Engineer: The target is small ribosomal subunit protein uS17 from unclassified Candidatus Saccharibacteria: MARTMTGVVSSARGNKTIVVTVATRKTHPLYKKQYTFSKKFMAHDESNEANQGDTVVIAETRPLSARKRFILRDIVERAGVEHKGAADEAILEKPAESEESAE

The starting nanobody, numbered sequentially along its chain: QVQLVESGGGLVQPGGSLRLSCAASRSLDDMMYVGWYRQAPGKERESVASHIIGEPPNYADSVKGRFTISRDNAKNTVYLQMNSLKPEDTAVYYCTTLEIGRRRNSWGQGTQVTVSS

A model of the two together, with the target as the first chain:
Amino acid sequence: MARTMTGVVSSARGNKTIVVTVATRKTHPLYKKQYTFSKKFMAHDESNEANQGDTVVIAETRPLSARKRFILRDIVERAGVEHKGAADEAILEKPAESEESAE
Amino acid sequence: QVQLVESGGGLVQPGGSLRLSCAASRSLDDMMYVGWYRQAPGKERESVASHIIGEPPNYADSVKGRFTISRDNAKNTVYLQMNSLKPEDTAVYYCTTLEIGRRRNSWGQGTQVTVSS
């Protein structure tokens, strides 16, 4: 069965590509102390539907590129807000009226 | 599943400050994600501040420079320091976490913040 992991989207700036941070607890075999290990995975998001901060499930798949071996399987929890930054939908996408980053 | 209890809300004048607390029933070392969300009457819930393990904190543009998320692992408590409060910050504030190995977030009950003269 395909390996799945749950993580949080740390970047969604790429087209159809997200970066997901996945954390696990590990125990050092010699020192017996627990520590947290995190790693970032690139996953394919065909519809560009995941946003930074979303809790997602990604699944292992055949390599889609050199570094992209996972696909977005489910968005379990959204951040709850559609705009991902100040005025990113109105000012910067359409009619910035010659004052793009200033506003 | 971890239990979260928010506190520290209240009525404050514009320009004032509040610190929200979120007490967790489990160690914060087990949380890969902690966050604060808010919901004003008649509006959708929105992210305010969040912290993914291994990343810097992230903030909504409307609160950058005014709000700071932090934690005290000894007390298993996440904080939201809110400065320069505006009437637009009036909302119920919710704490959320994603425990390592879990697939769903845990949520607190919320604490009311009201900014009014």
């Amino acid at each position: 069965m395909a390996r799945t992991m749950t993580g949080v989207v740390s970047s969604a700036r790429g087209n159809k590509t997200i970066v997901v941070t996945v954390a696990t607890r590990k125990t050092h075999p010699l020192y017996k102390k627990q520590y947290t290990f995190s790693k970032k995975f690139m996953a394919h998001d065909e519809s560009n539907e995941a946003n930074q901060g979303d809790t997602v499930v990604i699944a292992e798949t055949r390599p889609l590129s050199a570094r992209k071996r996972f696909i977005l399987r489910d968005i379990v929890e959204r951040a709850g807000v559609e705009h991902k930054g100040a005025a990113d939908e109105a000012i910067l996408e359409k009619p910035a009226e010659s004052e793009e980053s200033a506003e | 599943q971890v239990q979260l209890v928010e506190s520290g809300g209240g009525l404050v004048q514009p320009g004032g400050s509040l610190r929200l607390s979120c007490a967790a029933s489990r160690s914060l070392d087990d949380m890969m994600y902690v966050g604060w969300y808010r919901q004003a009457p008649g509006k959708e819930r929105e992210s305010v501040a969040s912290h993914i393990i291994g990343e810097p904190p992230n903030y909504a543009d409307s609160v950058k420079g005014r709000f700071t998320i932090s934690r005290d692992n000894a007390k298993n408590t996440v904080y939201l320091q809110m400065n320069s409060l505006k009437p637009e910050d009036t909302a119920v504030y919710y704490c959320t976490t994603l425990e390592i190995g879990r697939r769903r977030n845990s949520w607190g009950q919320g604490t009311q913040v009201t900014v009014s003269s």

Analyst: All structures and binding outcomes here are computed, and none has been tested experimentally.

Engineer: What do aspartate in place of the binder's Tyr33, leucine in place of Asn58 and phenylalanine in place of Leu98 do?

Analyst: They give a predicted loss. Tyr33 in CDR1 originally packs against target Val8, and Leu98 in CDR3 against target Thr55. Charge beside valine may be unfavorable, but the variant has no reliable placement.

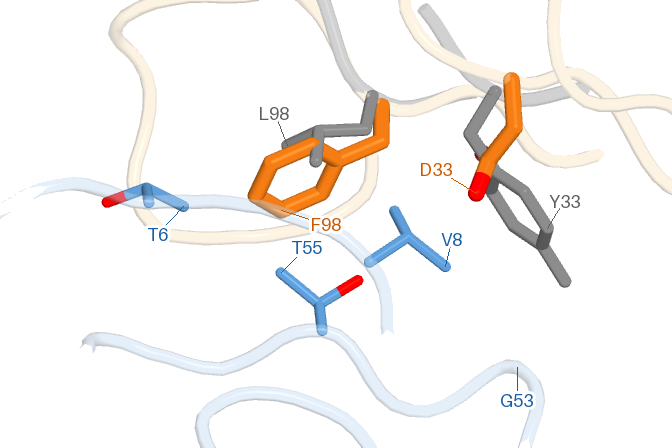
Phenylalanine in place of Leu98 and aspartate in place of Tyr33, overlaid on the earlier pose near Val8 and Thr55, with old side chains gray, new ones orange and target residues blue. Dashes in these pictures mark polar contacts in a single prediction; the text goes by what most predictions agree on, which may be fewer bonds.

Engineer: What about asparagine in place of Asp29, phenylalanine in place of Leu98 and tryptophan in place of Arg102?

Analyst: Expect a much weaker binder. In the incumbent, still the starting design, Asp29's backbone hydrogen-bonds to target Arg25, and Arg102 grazes target Thr6. The variant's position is uncertain, leaving the cause open.

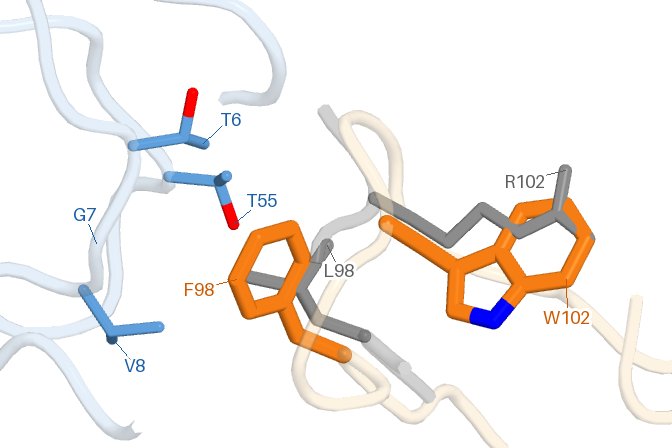
Phenylalanine in place of Leu98 and tryptophan in place of Arg102, near target Thr6, Val8 and Thr55.

Engineer: And glutamate in place of Asp30, with tryptophan in place of Arg103?

Analyst: A predicted loss, without a dependable structure. Asp30 forms a salt bridge with target Arg25, and Arg103 lies against target Thr6. Glutamate keeps the charge but reaches farther, while tryptophan adds rigid bulk; either could interfere.

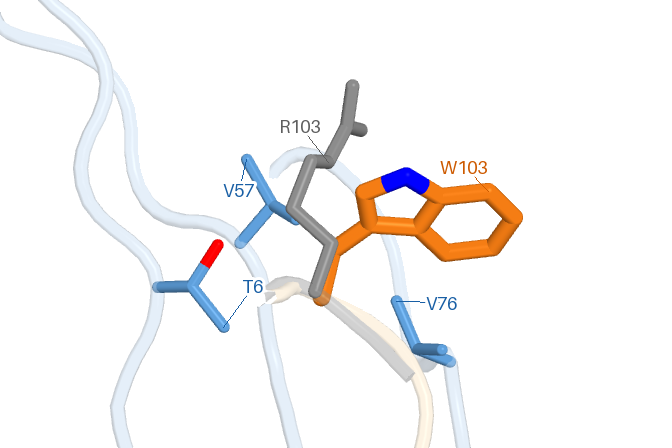
Tryptophan in place of Arg103, overlaid on the earlier pose near target Thr6 and Val76.

Engineer: Aspartate in place of Gly101, alone?

Analyst: Predicted binding is essentially unchanged, so the incumbent stays. This CDR3 glycine has no lasting contact. The binder shifts, and aspartate only brushes target Arg25, forming no salt bridge.

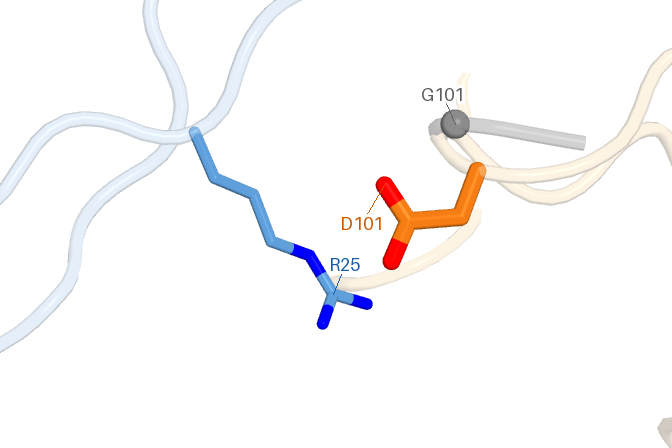
Aspartate in place of Gly101 near target Arg25, with the old binder overlaid on the new pose.

Engineer: Tryptophan in place of Ile53, phenylalanine in place of Leu98 and glycine in place of Arg103?

Analyst: That is a large predicted loss, with no settled placement. Ile53 in CDR2 normally rests on target Thr36, where tryptophan may be too big. Every round with Phe98 has lost, though none isolates it.

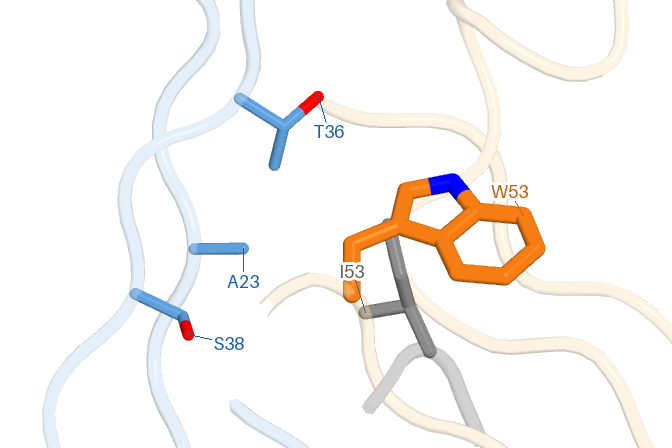
Tryptophan in place of Ile53, near target Thr36 and Ser38.

Engineer: How about isoleucine in place of Asn58 and leucine in place of Ile100?

Analyst: This is expected to be a weaker binder. Asn58 hardly reaches target Gln52, while Ile100 nestles against target Ala23, Thr24 and Arg25. Branching may matter there, but the variant's structure is too uncertain to tell.

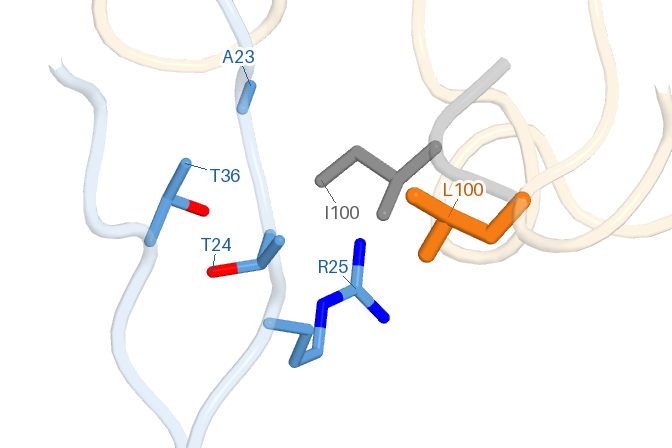
Leucine in place of Ile100, near target Ala23, Thr24 and Arg25.

Engineer: Asparagine in place of Ser50 and histidine in place of Asn105?

Analyst: A large predicted gain, making this the incumbent. Ser50 in CDR2 has no steady partner, whereas the longer asparagine hydrogen-bonds to target Gln52. In CDR3, histidine trades Asn105's bond to target Thr55 for backbone and side-chain bonds to target Glu77. The binder shifts, bringing framework Tyr37 against target Gly80. Better polar pairing may explain the gain, but neither mutation is isolated.

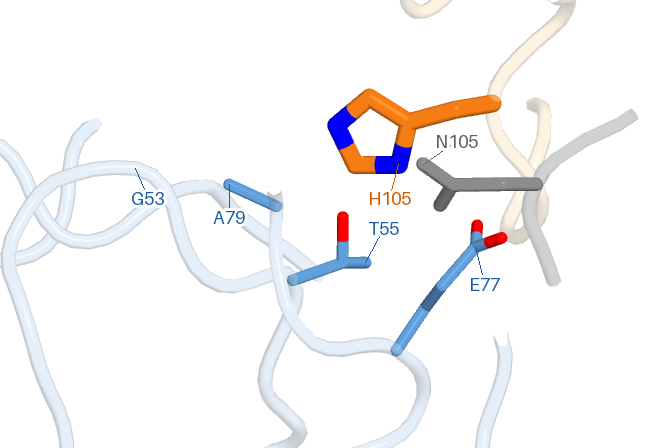
Histidine in place of Asn105, near target Thr55 and Glu77.

Engineer: From there, asparagine in place of Tyr33, tryptophan in place of Glu55 and tyrosine in place of Asn58?

Analyst: The result is expected to be a stronger binder, and all three carry forward. Tryptophan gives up Glu55's salt bridge to target Lys40, but spreads over target Ser10, Ser11, Val19 and Lys40 and hydrogen-bonds to Ser10 and Thr21. Tyr58 keeps the packing on target Gln52, while Asn33 loses Tyr33's contact with target Gly53. The broader coverage may help, though credit cannot be divided.

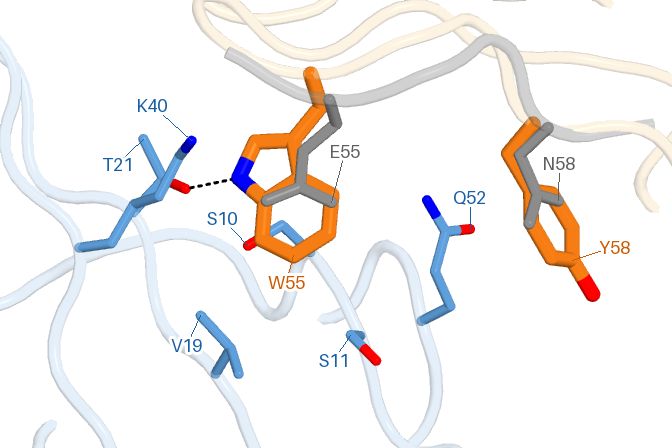
Tryptophan in place of Glu55 and tyrosine in place of Asn58, near target Ser10, Val19, Lys40 and Gln52.

Engineer: Asparagine in place of Asp29, lysine in place of Gly101 and lysine in place of Arg103?

Analyst: The predicted loss is large, and no trustworthy complex emerges. The incumbent's Gly101 bonds backbone to backbone with target Ile91, and Arg103 touches target Val76 and pairs with Glu93. Lysine may restrict the loop or imitate arginine poorly.

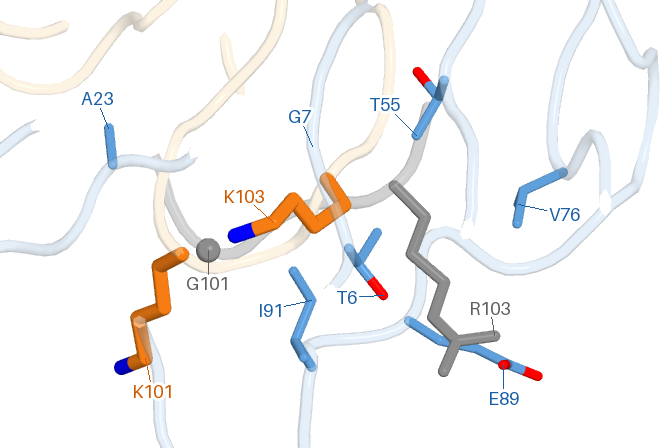
Lysine in place of both Arg103 and Gly101, overlaid on the earlier pose near target Val76 and Ile91.

Engineer: Asparagine in place of Asp30 and isoleucine in place of Tyr58?

Analyst: Expect a weaker binder. The salt bridge to target Arg25 becomes a neutral hydrogen bond. Isoleucine still packs on target Gln52, but binder Asn50 loses its bond there. Either change could be costly.

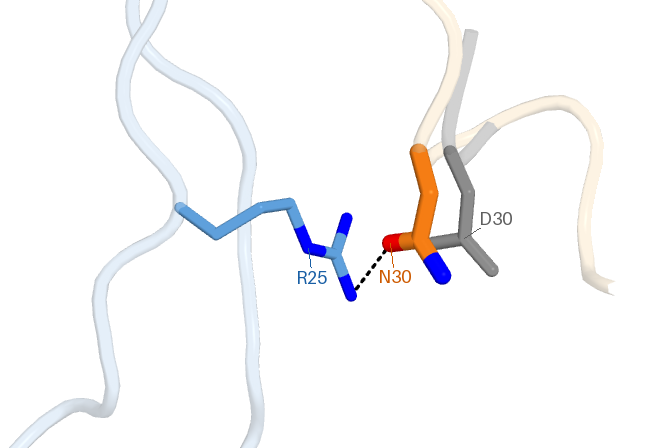
Asparagine in place of Asp30, beside target Arg25.

Engineer: Tryptophan in place of Asp29, tyrosine in place of Met32 and asparagine in place of Ile53?

Analyst: That is expected to be a far weaker binder. Flexible Met32 fits against target Val8, Thr21 and Ala23, where a rigid ring might not. With the variant's placement unresolved, that remains a guess.

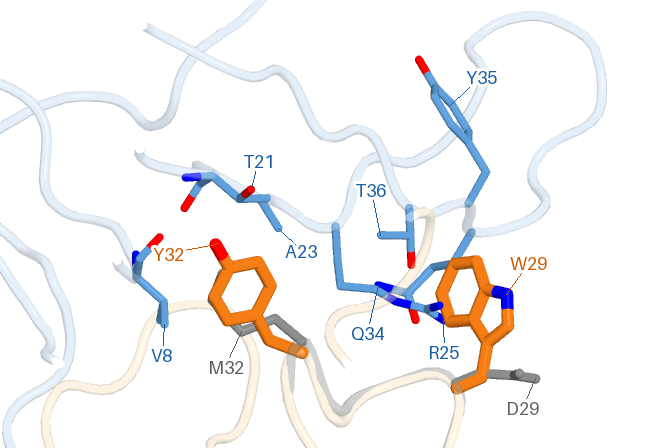
Tyrosine in place of Met32 and tryptophan in place of Asp29, overlaid on the earlier pose near target Val8, Thr21 and Arg25.

Engineer: Threonine in place of Trp55?

Analyst: Predicted binding stays about level, and the incumbent keeps tryptophan. Threonine only skims target Ser10, Thr21 and Lys40, so the ring's broad contact appears dispensable here.

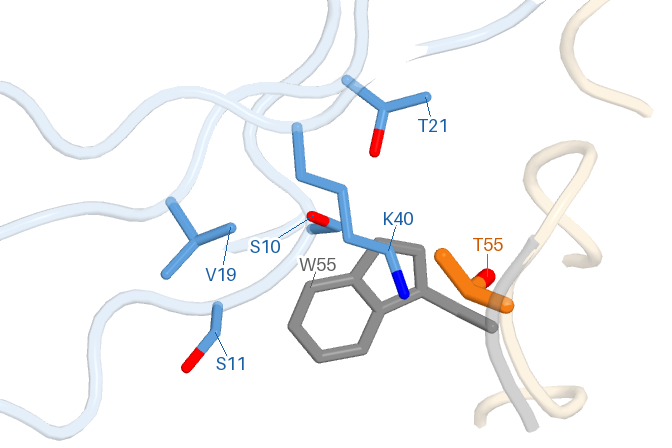
Threonine in place of Trp55, near target Ser10, Thr21 and Lys40.

Engineer: Leucine in place of Pro57?

Analyst: It brings a predicted gain and joins the incumbent. Neither residue steadily contacts the target. The binder shifts, with framework Glu44 packing on target Val81 and Arg45 bonding to the backbone of target Ala79 and Val81, while losing its salt bridge to Glu82. Removing proline's constraint may let CDR2 settle differently.

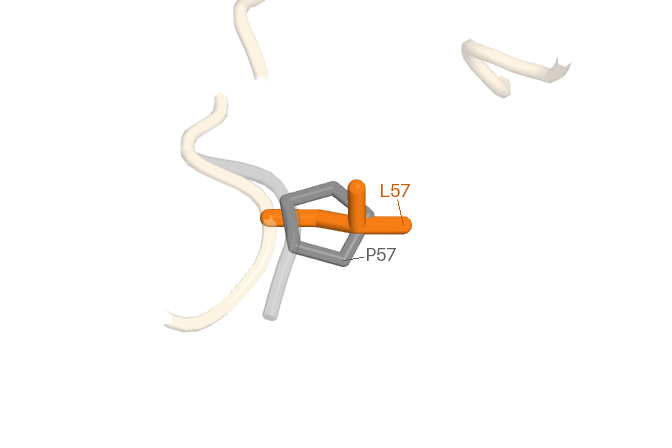
Leucine in place of Pro57, with the old binder overlaid on the new pose and no target residue close enough to draw.

Engineer: Glutamate in place of Trp55?

Analyst: This reversion is a predicted loss. The salt bridge to target Lys40 returns, but packing on target Ser11 and Val19 goes, as does binder Gly54's backbone bond to Lys40. Since threonine was tolerated earlier, burying a charge may matter more than losing the ring.

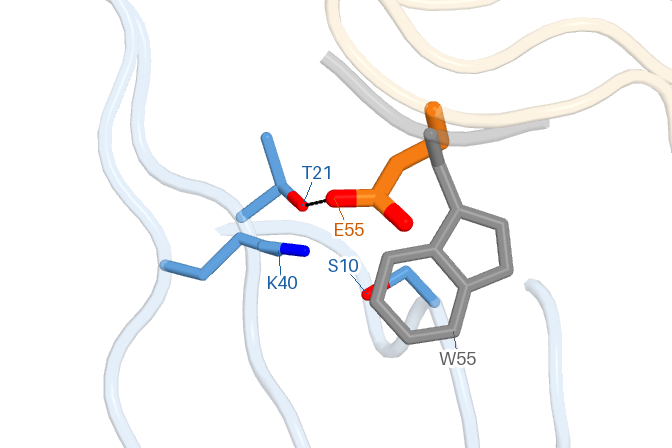
Glutamate in place of Trp55 near target Ser10, Thr21 and Lys40, with the old binder overlaid on the new pose.

Engineer: Leucine in place of Met32, proline in place of Ile52 and aspartate in place of Arg103?

Analyst: Expect a much weaker binder, with no credible placement. Met32 and Ile52 both cover target Val8 and Thr21, and Arg103 hydrogen-bonds to target Thr6. Proline could distort CDR2, and aspartate reverses a charge, but their effects are inseparable.

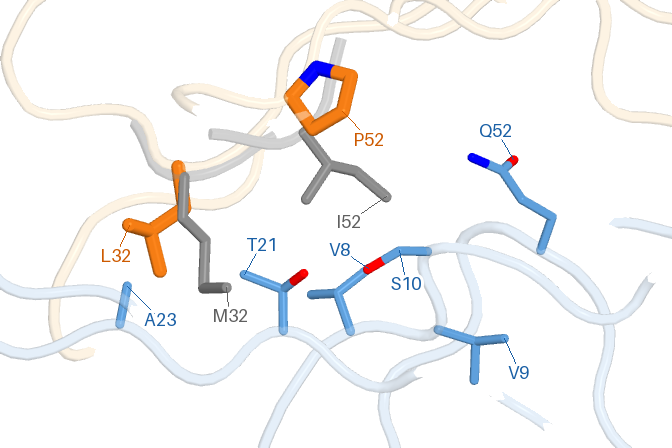
Leucine in place of Met32 and proline in place of Ile52, overlaid on the earlier pose near target Val8 and Thr21.

Engineer: Tyrosine in place of Gly54, glutamate in place of Trp55 and aspartate in place of Gly101?

Analyst: Together they make a predicted loss. Tyrosine leans on target Thr36, replacing glycine's backbone bond to target Lys40. Glutamate pairs with Lys40, and aspartate grazes target Arg25. The binder moves, and its Glu44 and Arg45 lose hold of target Val81.

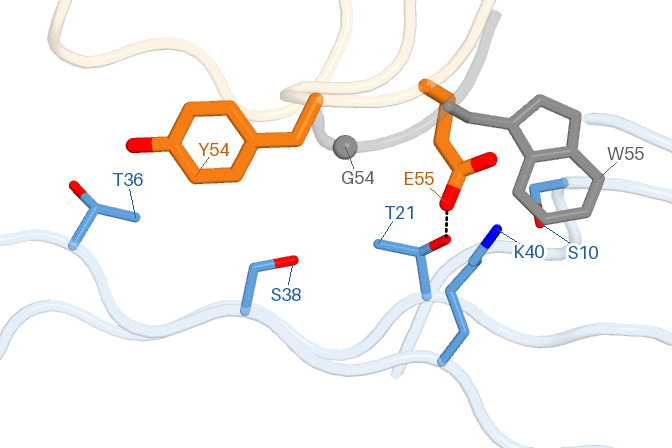
Glutamate in place of Trp55 and tyrosine in place of Gly54 near target Thr36 and Lys40, with the old binder overlaid on the new pose.

Engineer: And just aspartate in place of Gly101, on this incumbent?

Analyst: Here the predicted loss is large. Glycine has no steady contact, whereas aspartate packs on target Arg25. The binder shifts, and its Tyr37 leaves target Ala79 and Gly80. The mutation was neutral in the starting design, so glycine's flexibility may matter specifically in this arrangement.

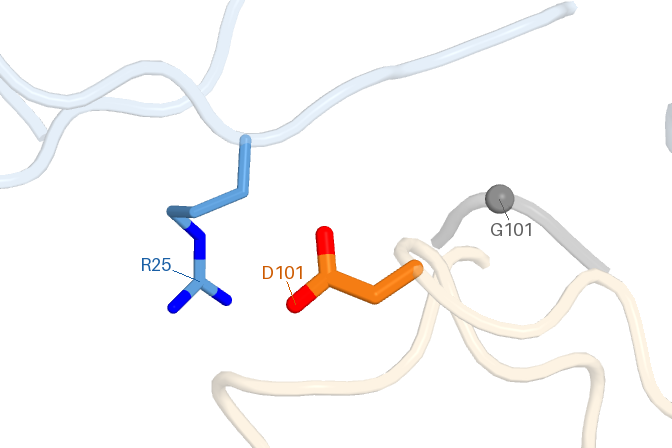
Aspartate in place of Gly101 beside target Arg25, with the old binder overlaid on the new pose.

Engineer: Tyrosine in place of Gly54 with aspartate in place of Gly101?

Analyst: Again, a far weaker binder is expected. Tyrosine packs on target Thr36 and bonds to its backbone, and aspartate meets target Arg25, but binder Met32 slips off target Val8 and Thr21. Asp101 alone causes a large predicted loss, so tyrosine's share is unclear.

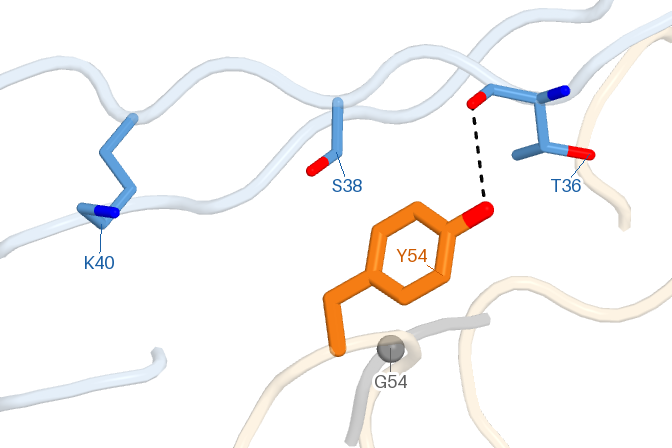
Tyrosine in place of Gly54, near target Thr36, Ser38 and Lys40.

Engineer: Which design is best overall?

Analyst: The incumbent carrying Asn33, Asn50, Trp55, Leu57, Tyr58 and His105, expected to be a much stronger binder than the start: QVQLVESGGGLVQPGGSLRLSCAASRSLDDMMNVGWYRQAPGKERESVANHIIGWPLYYADSVKGRFTISRDNAKNTVYLQMNSLKPEDTAVYYCTTLEIGRRRHSWGQGTQVTVSS

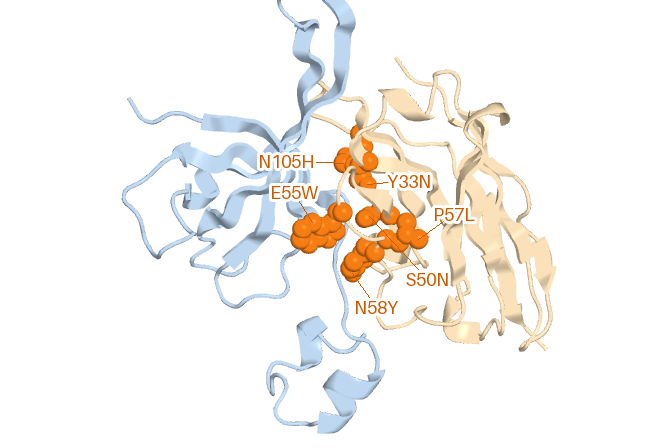
The final complex, with the target pale blue, the binder pale orange and side chains differing from the start as orange spheres.

Engineer: What does this target want from a binder?

Analyst: The predictions favor nonpolar Met32, Ile52 and Leu98 around target Val8, with Ile53 and Ile100 on target Thr36. They favor acidic Asp30 facing target Arg25, hydrogen-bonding Asn50 and His105 facing target Gln52 and Glu77, and Arg103 reaching target Thr6. Tyr58 adds a ring and a hydrogen bond at target Glu82, while framework Tyr37, Arg45 and Ser47 hold the target loop from Ala79 to Val81.

On the binder, they also favor an uncharged residue at 55, leucine over proline at 57 and glycine at 101. In the final design, avoid glutamate at 55 and aspartate at 101. Replacing Met32, Leu98 or Arg103 looks risky too, though that evidence comes only from combined mutations.